# Shaping a minibinder against an actinomycete metal-binding domain

The target is an actinomycete protein containing a mycothiol-dependent maleylpyruvate isomerase metal-binding domain. The site is a largely nonpolar helix face flanked by loops, which a 63-residue minibinder meets with two helices and a loop.

Target sequence: MEIFDALDGAVTSTAGIIKTVRPDQLDATTPCTQWDVRTLLNHLVGTLWLGEALFTDSAPRHPMPPGGLPGTDLVGDDPATAYATASAALLAAARVGDTLTRLHTTPLGDMPGPALAGLTTLDILVHGWDLATATGQPTVLDEDLASHVLAFAGQAITDDFRGTAIGPALPVAATAPVTDRLVGFLGRQP

Starting binder: MTKEERLKKLRKALDILRKYKKKKGKSETTPYMAYYFLNYFFDLPVEDFNEEELKEFEEFLNE

This is the structural model for those sequences.
């Protein structure tokens, strides 16, 4: 699977899930136990703007109040539009010139474009799963996409990440569906 | 999370961001990148910072 196709596939997969989230579900708990659905949606949109800025070596383009830092409410009353706007900006940034092949300066160190794209793809796809779980939607991810992300995660997710952003891997049978193996590896209960 | 654990997490995040800031040089993007990284990568929303945490962040911004 090509790197851009995986990123675009993750964006599309999660867009479909977000379109089905109802306003009365925004206070539901998610597999990210510290976040309800609204908080997770804000986190996801924020990470899309962060990713776009990292690809472009720039400030996040999402408008900020003059003289202020962005607030936490990036989605307001329309999460689907906020997500669509941020994800379109991210995909456009990923397509510019040599973005997916060159080295990017990030807070986590210099990161090759494929690694930055892989982390971004993982974040989008797995939070889509979190949202589907929290809102009672089907949770089976595209098999090829989930396999691609699981392979990347196995190489990229270090013990440092597990202590801060991702919990310990949960045991999942090697014969389980790839979705379950992916989310279990990332500390979620399938 | 205790206040002590939270402050330790913030200081670790700021140490990472200091390396980024040094490598980047003077840049108008650094305050926004630091804010987004704290909020959305480390899950340390700046809106929730207590007085000591705000002081740590302000010192980072002014360094």
């Amino acid at each position: 699977m090509e790197i851009f196709d995986a990123l675009d596939g993750a964006v599309t997969s999660t867009a479909g899930i977000i379109k089905t989230v109802r306003p009365d579900q925004l206070d539901a708990t998610t597999p990210c136990t510290q976040w309800d659905v609204r908080t997770l949606l804000n986190h996801l949109v924020g990470t899309l703007w962060l990713g776009e800025a990292l690809f472009t070596d720039s400030a996040p383009r999402h408008p900020m109040p003059p003289g202020g830092l962005p607030g936490t409410d990036l989605v307001g009353d329309d999460p689907a539009t906020a997500y669509a706007t941020a994800s379109a900006a991210l995909l456009a940034a990923a397509r510019v010139g040599d973005t997916l092949t060159r080295l990017h300066t990030t807070p986590l160190g210099d990161m090759p474009g494929p690694a930055l794209a892989g982390l971004t793809t993982l974040d989008i796809l797995v939070h889509g799963w979190d949202l589907a779980t929290a809102t009672g939607q089907p949770t089976v991810l595209d098999e090829d996409l989930a396999s691609h992300v699981l392979a990347f995660a196995g190489q990229a997710i270090t013990d440092d990440f597990r202590g801060t952003a991702i919990g310990p891997a949960l045991p999942v049978a090697a014969t389980a569906p790839v979705t379950d193996r992916l989310v279990g590896f990332l500390g979620r209960q399938p | 999370m205790t206040k002590e654990e939270r402050l330790k997490k913030l200081r670790k995040a700021l140490d990472i961001l200091r390396k980024y800031k040094k490598k980047k040089g003077k840049s108008e993007t650094t305050p926004y990148m630091a804010y987004y990284f704290l909020n959305y990568f480390f899950d340390l929303p700046v809106e929730d910072f207590n007085e000591e945490e705000l002081k740590e962040f302000e010192e980072f911004l002014n360094e």

Initially, the binder's first helix lies against target Thr105 to Pro107, its second covers the target helix around Leu50, and Asp43 in the following loop hydrogen-bonds to target Trp35. All structures here, like all gains, losses and neutral effects, are computational estimates rather than measurements.

## The end of the second helix

The first mutant is Asp15Ser + Ile16Leu + Asn39Tyr + Tyr40Leu. Binder Asp15 has no lasting contact, Ile16 grazes target Pro107, and Asn39 grazes target Thr72. Tyr40 lies against target His43, Gly46 and Leu74, with hydrogen bonds to His43 and Gly71. The prediction flags this mutant as probably tighter than the starting design.

Leu40 gives up those bonds but nestles among target His43, Gly46, Thr47 and Leu50, while Tyr39 meets target Thr72 and hydrogen-bonds to the His43 backbone. Better coverage of the target helix may explain the gain, though no mutation is isolated. All four carry forward.

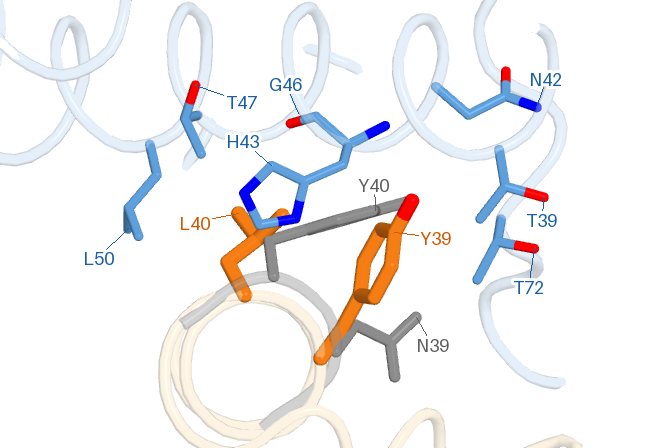
Tyr40Leu and Asn39Tyr near target His43, Gly46, Leu50 and Thr72, with old side chains gray, new ones orange and target residues blue. In every panel, a dashed line is a polar contact in that particular model; a bond that most other predictions lack is treated as absent in the text.

Phe41Met replaces a ring that rests on target Leu50 and Leu108. For this mutant, predicted binding is higher than for the best design so far, and the mutation stays. Met41 only brushes target Leu108 and Thr164, but binder Tyr36 gains a hydrogen bond to target His62, and Tyr39 another to the target Asn42 backbone. Perhaps the flexible side chain lets its neighbours settle.

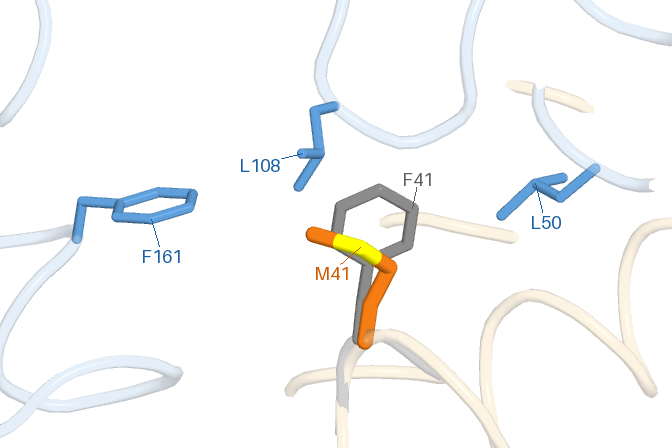
Phe41Met beside target Leu50, Leu108 and Phe161.

## The two helices and the flanking target loops

Leu16Thr + Tyr20Thr + Phe37Pro + Tyr39Phe involves both helices. Binder Tyr20 covers target Thr105 to Pro107; Phe37 and, lightly, Leu16 touch target Pro107 and Leu108; Tyr39 bonds to the target backbone. With these mutations, the binder is expected to bind far less strongly than the best design so far.

No reliable bound arrangement emerges, so the reason is conjecture. Proline could distort the second helix, threonine covers less surface, and phenylalanine lacks tyrosine's hydrogen-bonding hydroxyl.

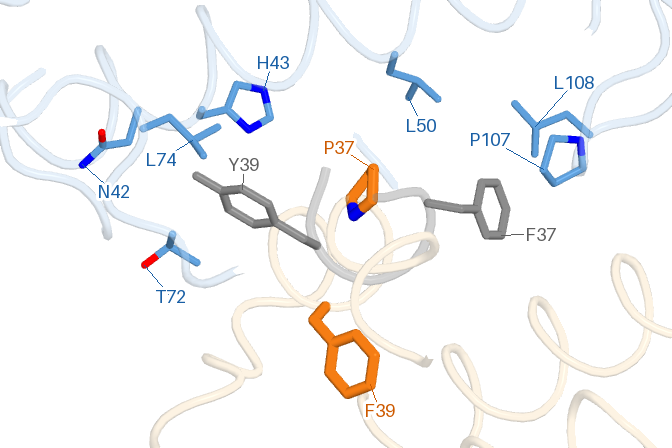
Phe37Pro and Tyr39Phe, overlaid on the earlier pose, with target His43, Thr72, Pro107 and Leu108.

Leu16Thr + Lys24Arg + Tyr39Lys + Glu47Ser again alters Leu16 and Tyr39, along with Lys24, which touches target Thr105, and Glu47, which hydrogen-bonds to target Thr72. The computed result is a large loss of binding relative to the best design so far. This mutant cannot be placed with confidence either. One suspect is Lys39, which puts a charge where a ring covered the target.

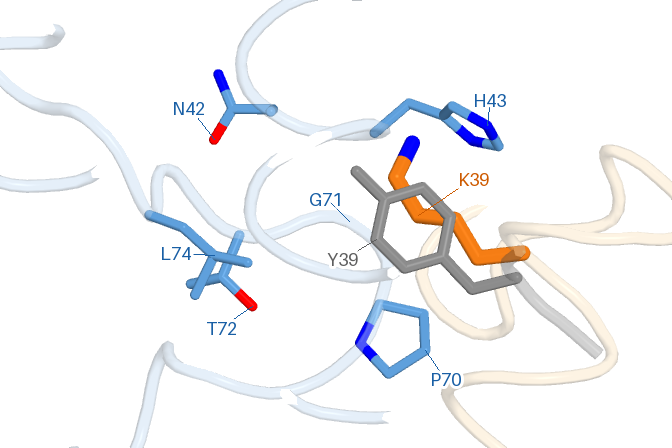
Tyr39Lys with target Asn42, His43, Thr72 and Leu74.

## Along the second helix

Pro31Met changes a binder residue with no persistent target contact. It is predicted to be tighter than the best design so far, and is kept. Met31 makes no lasting contact either; binder Tyr32 picks up target Pro60, while Tyr36 loses its hydrogen bond to target His62. These contacts do not clearly explain the gain, which may come from freeing the backbone of proline's constraint.

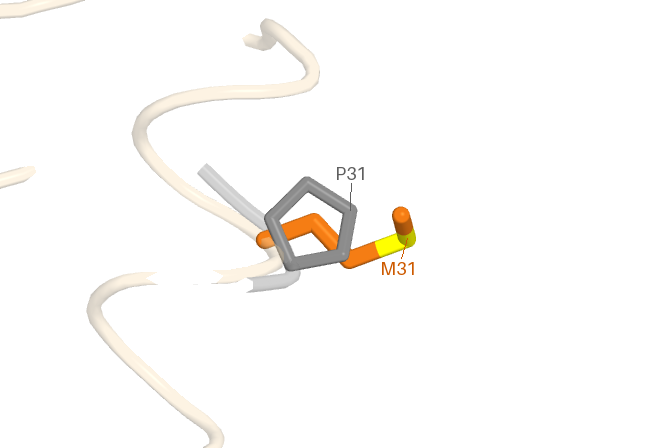
Pro31Met, with no target residue near enough to draw.

In Tyr35Leu + Tyr36Arg + Phe37Ser + Glu47Gln, three consecutive rings change. Binder Tyr35 rests on target Leu69 and Pro70, Tyr36 on target Leu50, Pro60, His62 and Pro70, and Phe37 on target Pro107 and Leu108. Glu47 meets target Gly71 and Thr72. Modelled binding is much lower than for the best design so far. There is no trustworthy pose, but arginine and serine are plausibly poor partners for such nonpolar surfaces.

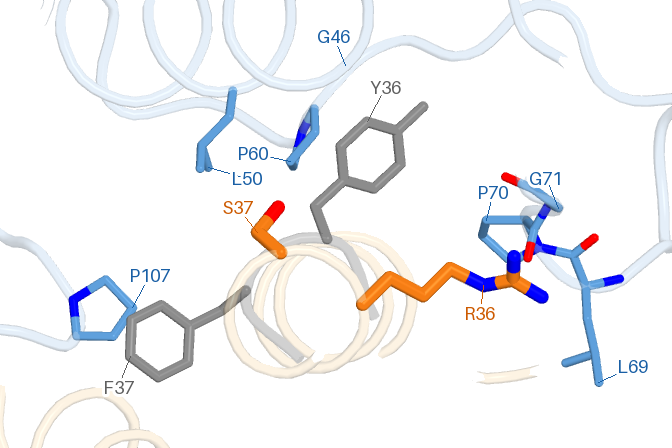
Tyr36Arg and Phe37Ser, superposed on the earlier pose, with target Leu50, Pro60, Pro70 and Pro107.

Next comes Thr29Gly + Tyr32Leu + Tyr39Trp + Phe49Met. Binder Thr29 touches target Ser58 and Ala59, Tyr32 touches target Pro60, Tyr39 spans target His43 and Thr72, and Phe49 has no steady partner. So mutated, the binder is predicted to bind more strongly, and becomes the best design so far.

Trp39 spreads over target Asn42, Gly46, Thr72 and Leu74, and Leu32 finds target Met64 and Pro70. Gly29 skims target Ala59, while Met49 remains unengaged. Since target Gly46 has no side chain, a broad indole can lie close to the helix there, a plausible but unisolated source of the gain.

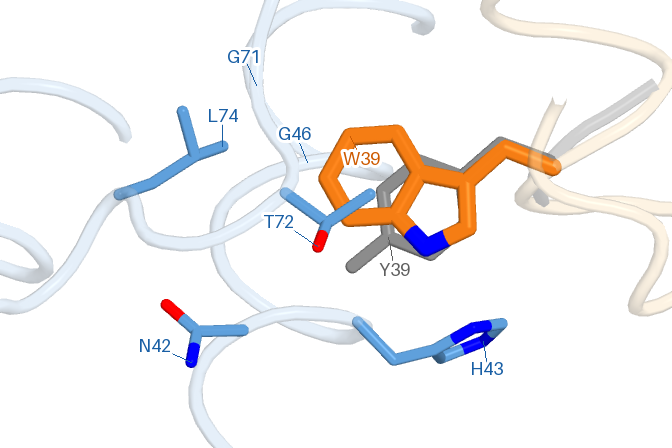
Tyr39Trp among target Asn42, Gly46, Thr72 and Leu74.

Leu32Arg + Phe37Tyr + Trp39His + Glu47Leu revisits those Leu32 and Trp39 contacts, together with Phe37 on target Pro107 and Leu108, and Glu47 on target Thr72. The calculation gives a large loss of binding against the best design so far, with no dependable pose. A charge beside target Met64, an added hydroxyl near target Leu108 and a smaller ring at binder position 39 could each contribute.

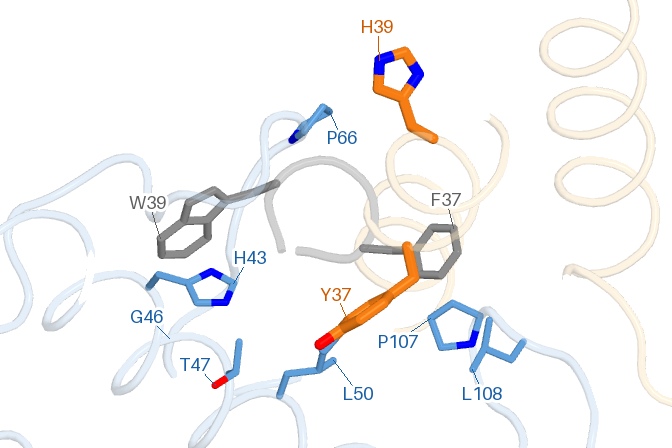
Phe37Tyr and Trp39His with target His43, Gly46, Leu50, Pro107 and Leu108.

Met31Arg + Leu32Tyr + Trp39Gln + Leu40Phe changes the noncontacting Met31, Leu32 on target Met64 and Pro70, and the Trp39 and Leu40 pair around target Gly46. The prediction marks it as probably looser than the best design so far.

Arg31 grazes target Leu69, and Tyr32 keeps only target Met64. Gln39 turns to target Pro70 and hydrogen-bonds to the Gly71 backbone. Phe40 bonds through its backbone to target His43 but lacks leucine's contacts with target Thr47 and Leu50. The new hydrogen bonds apparently do not repay the lost packing.

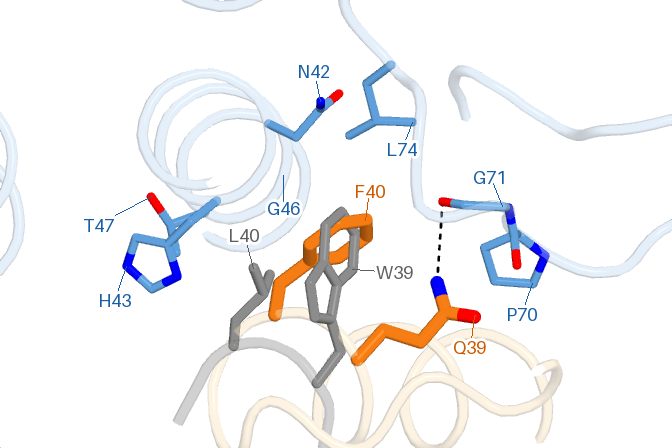
Leu40Phe and Trp39Gln near target His43, Gly46, Pro70, Gly71 and Leu74.

In Leu16Phe + Tyr35Asn + Tyr36Asn + Phe42Gln, the tyrosines hold most of the existing contacts: Tyr35 with target Leu69 and Pro70, and Tyr36 with target Gly46, Trp49, Leu50, Pro60 and His62. Binder Leu16 is peripheral and Phe42 unengaged. Predicted binding is far lower than for the best design so far.

Phe16 reaches target Leu108 and Gln42 brushes target Thr164, but Asn35 merely skims target Met64, and Asn36 meets only target Pro60 and Met64. Small amides probably cannot fill the space the rings occupied.

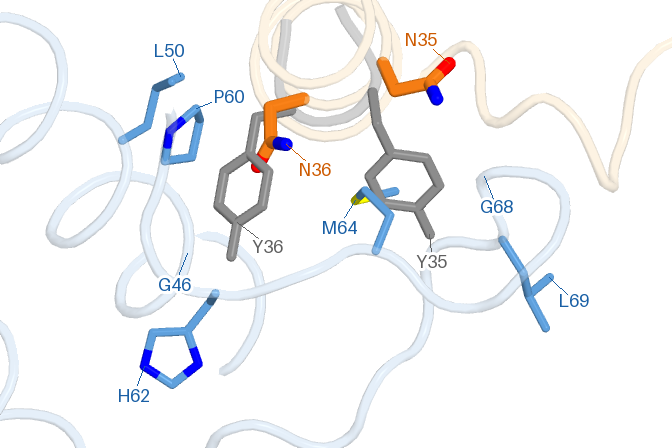
Tyr36Asn and Tyr35Asn with target Leu50, Pro60, His62, Met64 and Leu69.

## The binder loop and the interface rim

Glu47Lys reverses the charge of the loop residue that hydrogen-bonds to target Thr72. The binder is expected to bind about as strongly as the best design so far, and the mutation is not kept. Lys47 still touches target Thr72 without the bond, and binder Val46 loses target Leu69, suggesting that neither lost interaction is essential.

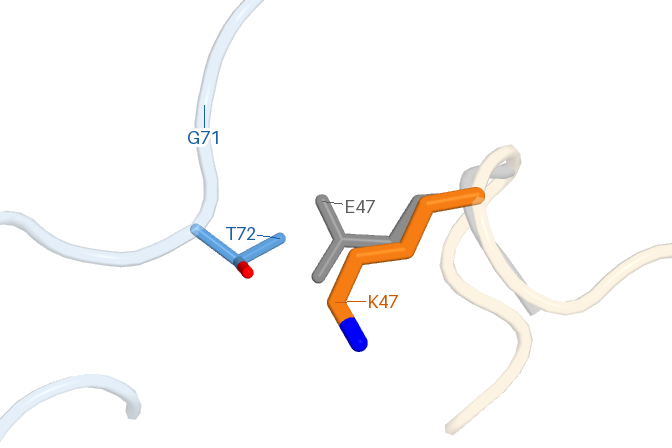
Glu47Lys beside target Gly71 and Thr72.

Lys9Tyr alters a first-helix residue in glancing contact with target Thr164. The computed result is parity in binding with the best design so far, which retains Lys9. The ring sits more fully against target Thr164, while binder Tyr35 loses target Leu69. These changes may cancel, or may both matter little.

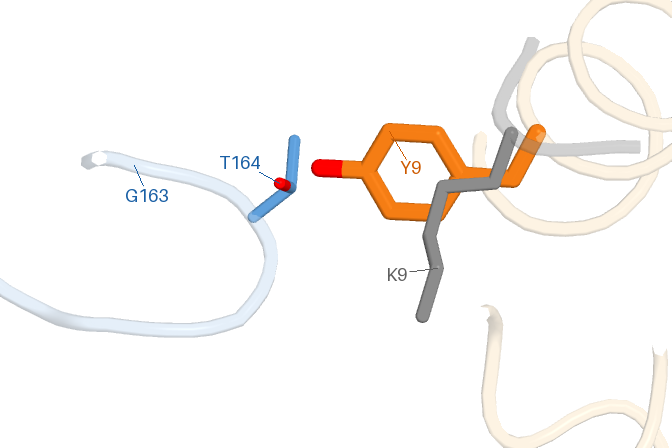
Lys9Tyr beside target Gly163 and Thr164.

Pro45Met replaces a loop residue that only just reaches target Thr72. It is flagged as much looser in predicted binding than the best design so far. Met45 has no stable contact, and binder Glu47 leaves target Thr72 altogether. Because Glu47Lys tolerates losing that hydrogen bond, the likelier cause is a loop no longer held in shape by proline.

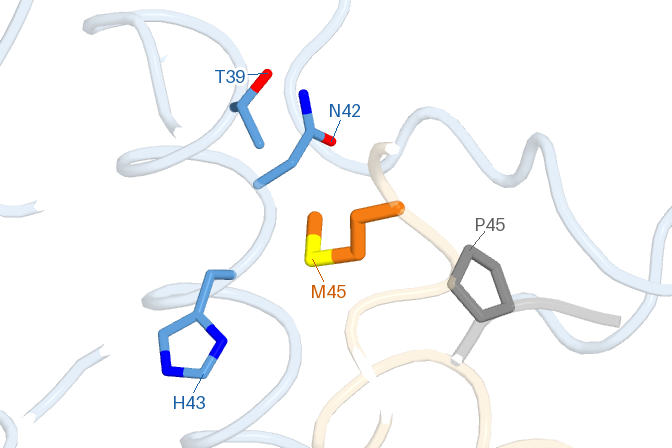
Pro45Met, with the old binder overlaid on the new pose, near target Thr39, Asn42 and His43.

## Around target Pro107

In Leu17Ala + Leu32Tyr + Phe37Ile + Asp43Tyr, the original Leu17 and Phe37 share target Pro107, Leu32 contacts target Met64 and Pro70, and Asp43 bonds to target Trp35. Estimated binding is much lower than for the best design so far. The placement is too uncertain to read contacts, but thinner packing around target Pro107 and removal of the aspartate are both candidates.

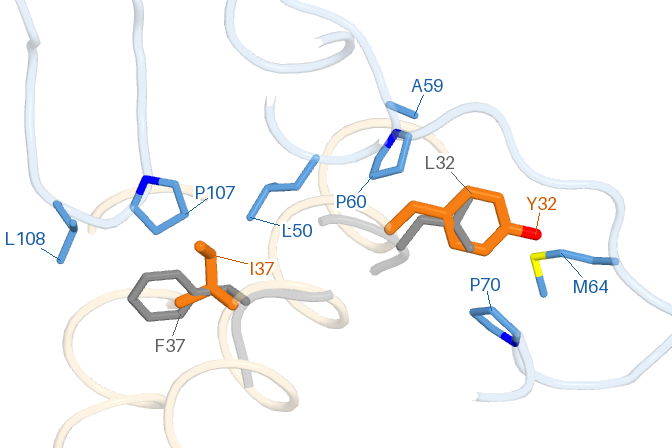
Leu32Tyr and Phe37Ile, placed on the earlier pose, with target Met64, Pro70, Pro107 and Leu108.

Lys24Arg + Tyr35Phe + Phe37Met + Phe42Met changes Lys24 on target Thr105, Tyr35 on target Leu69 and Pro70, Phe37 on target Pro107 and Leu108, and the noncontacting Phe42. This binder is predicted to bind far less strongly than the best design so far.

The pose shifts. Arg24 forms a salt bridge with target Asp57, binder Lys12 another with target Asp160, and Met37 touches target Leu50 and Pro107. However, Phe35 disengages, and binder Trp39 and Glu47 lose target Thr72. New contacts on one side seem to come at the other side's expense.

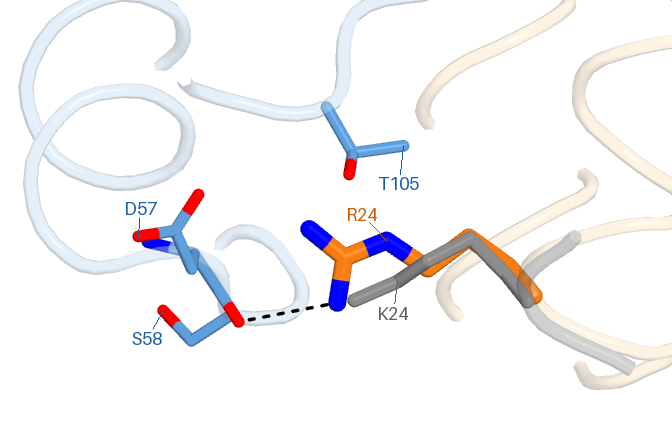
Lys24Arg with target Asp57, Ser58 and Thr105.

## The whole interface

The best design overall carries Asp15Ser + Ile16Leu + Thr29Gly + Pro31Met + Tyr32Leu + Asn39Trp + Tyr40Leu + Phe41Met + Phe49Met. Its interface is confidently modelled, and its predicted binding is far stronger than the starting binder's.

Final binder: MTKEERLKKLRKALSLLRKYKKKKGKSEGTMLMAYYFLWLMFDLPVEDMNEEELKEFEEFLNE

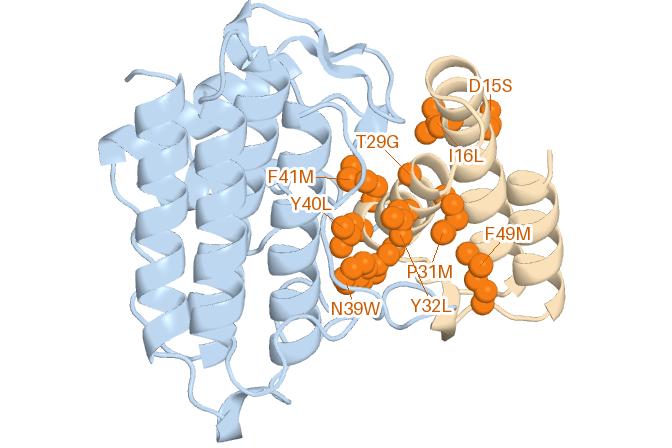
The final complex, with the target pale blue, the binder pale orange and side chains that differ from the start as orange spheres.

The predictions favor a nonpolar, ring-rich second helix: Tyr35 on target Leu69 and Pro70, Tyr36 between target Leu50 and Pro60, Phe37 on target Pro107 and Leu108, and a broad Trp39 beside an aliphatic Leu40 over target Gly46. Binder Leu32 and Met33 extend this surface, while Leu17 and Tyr20 enclose target Pro107. At the edges, binder Lys23 pairs with target Asp110, and Asp43 hydrogen-bonds to target Trp35.

Single mutations support methionine at binder positions 31 and 41 and proline at 45, and suggest some latitude at 9 and 47. The remaining evidence comes from combinations, but every mutant replacing Phe37 or Tyr35 fares far worse. The predictions argue against putting small, polar or charged residues in place of the central rings, and against trading their packing for peripheral salt bridges.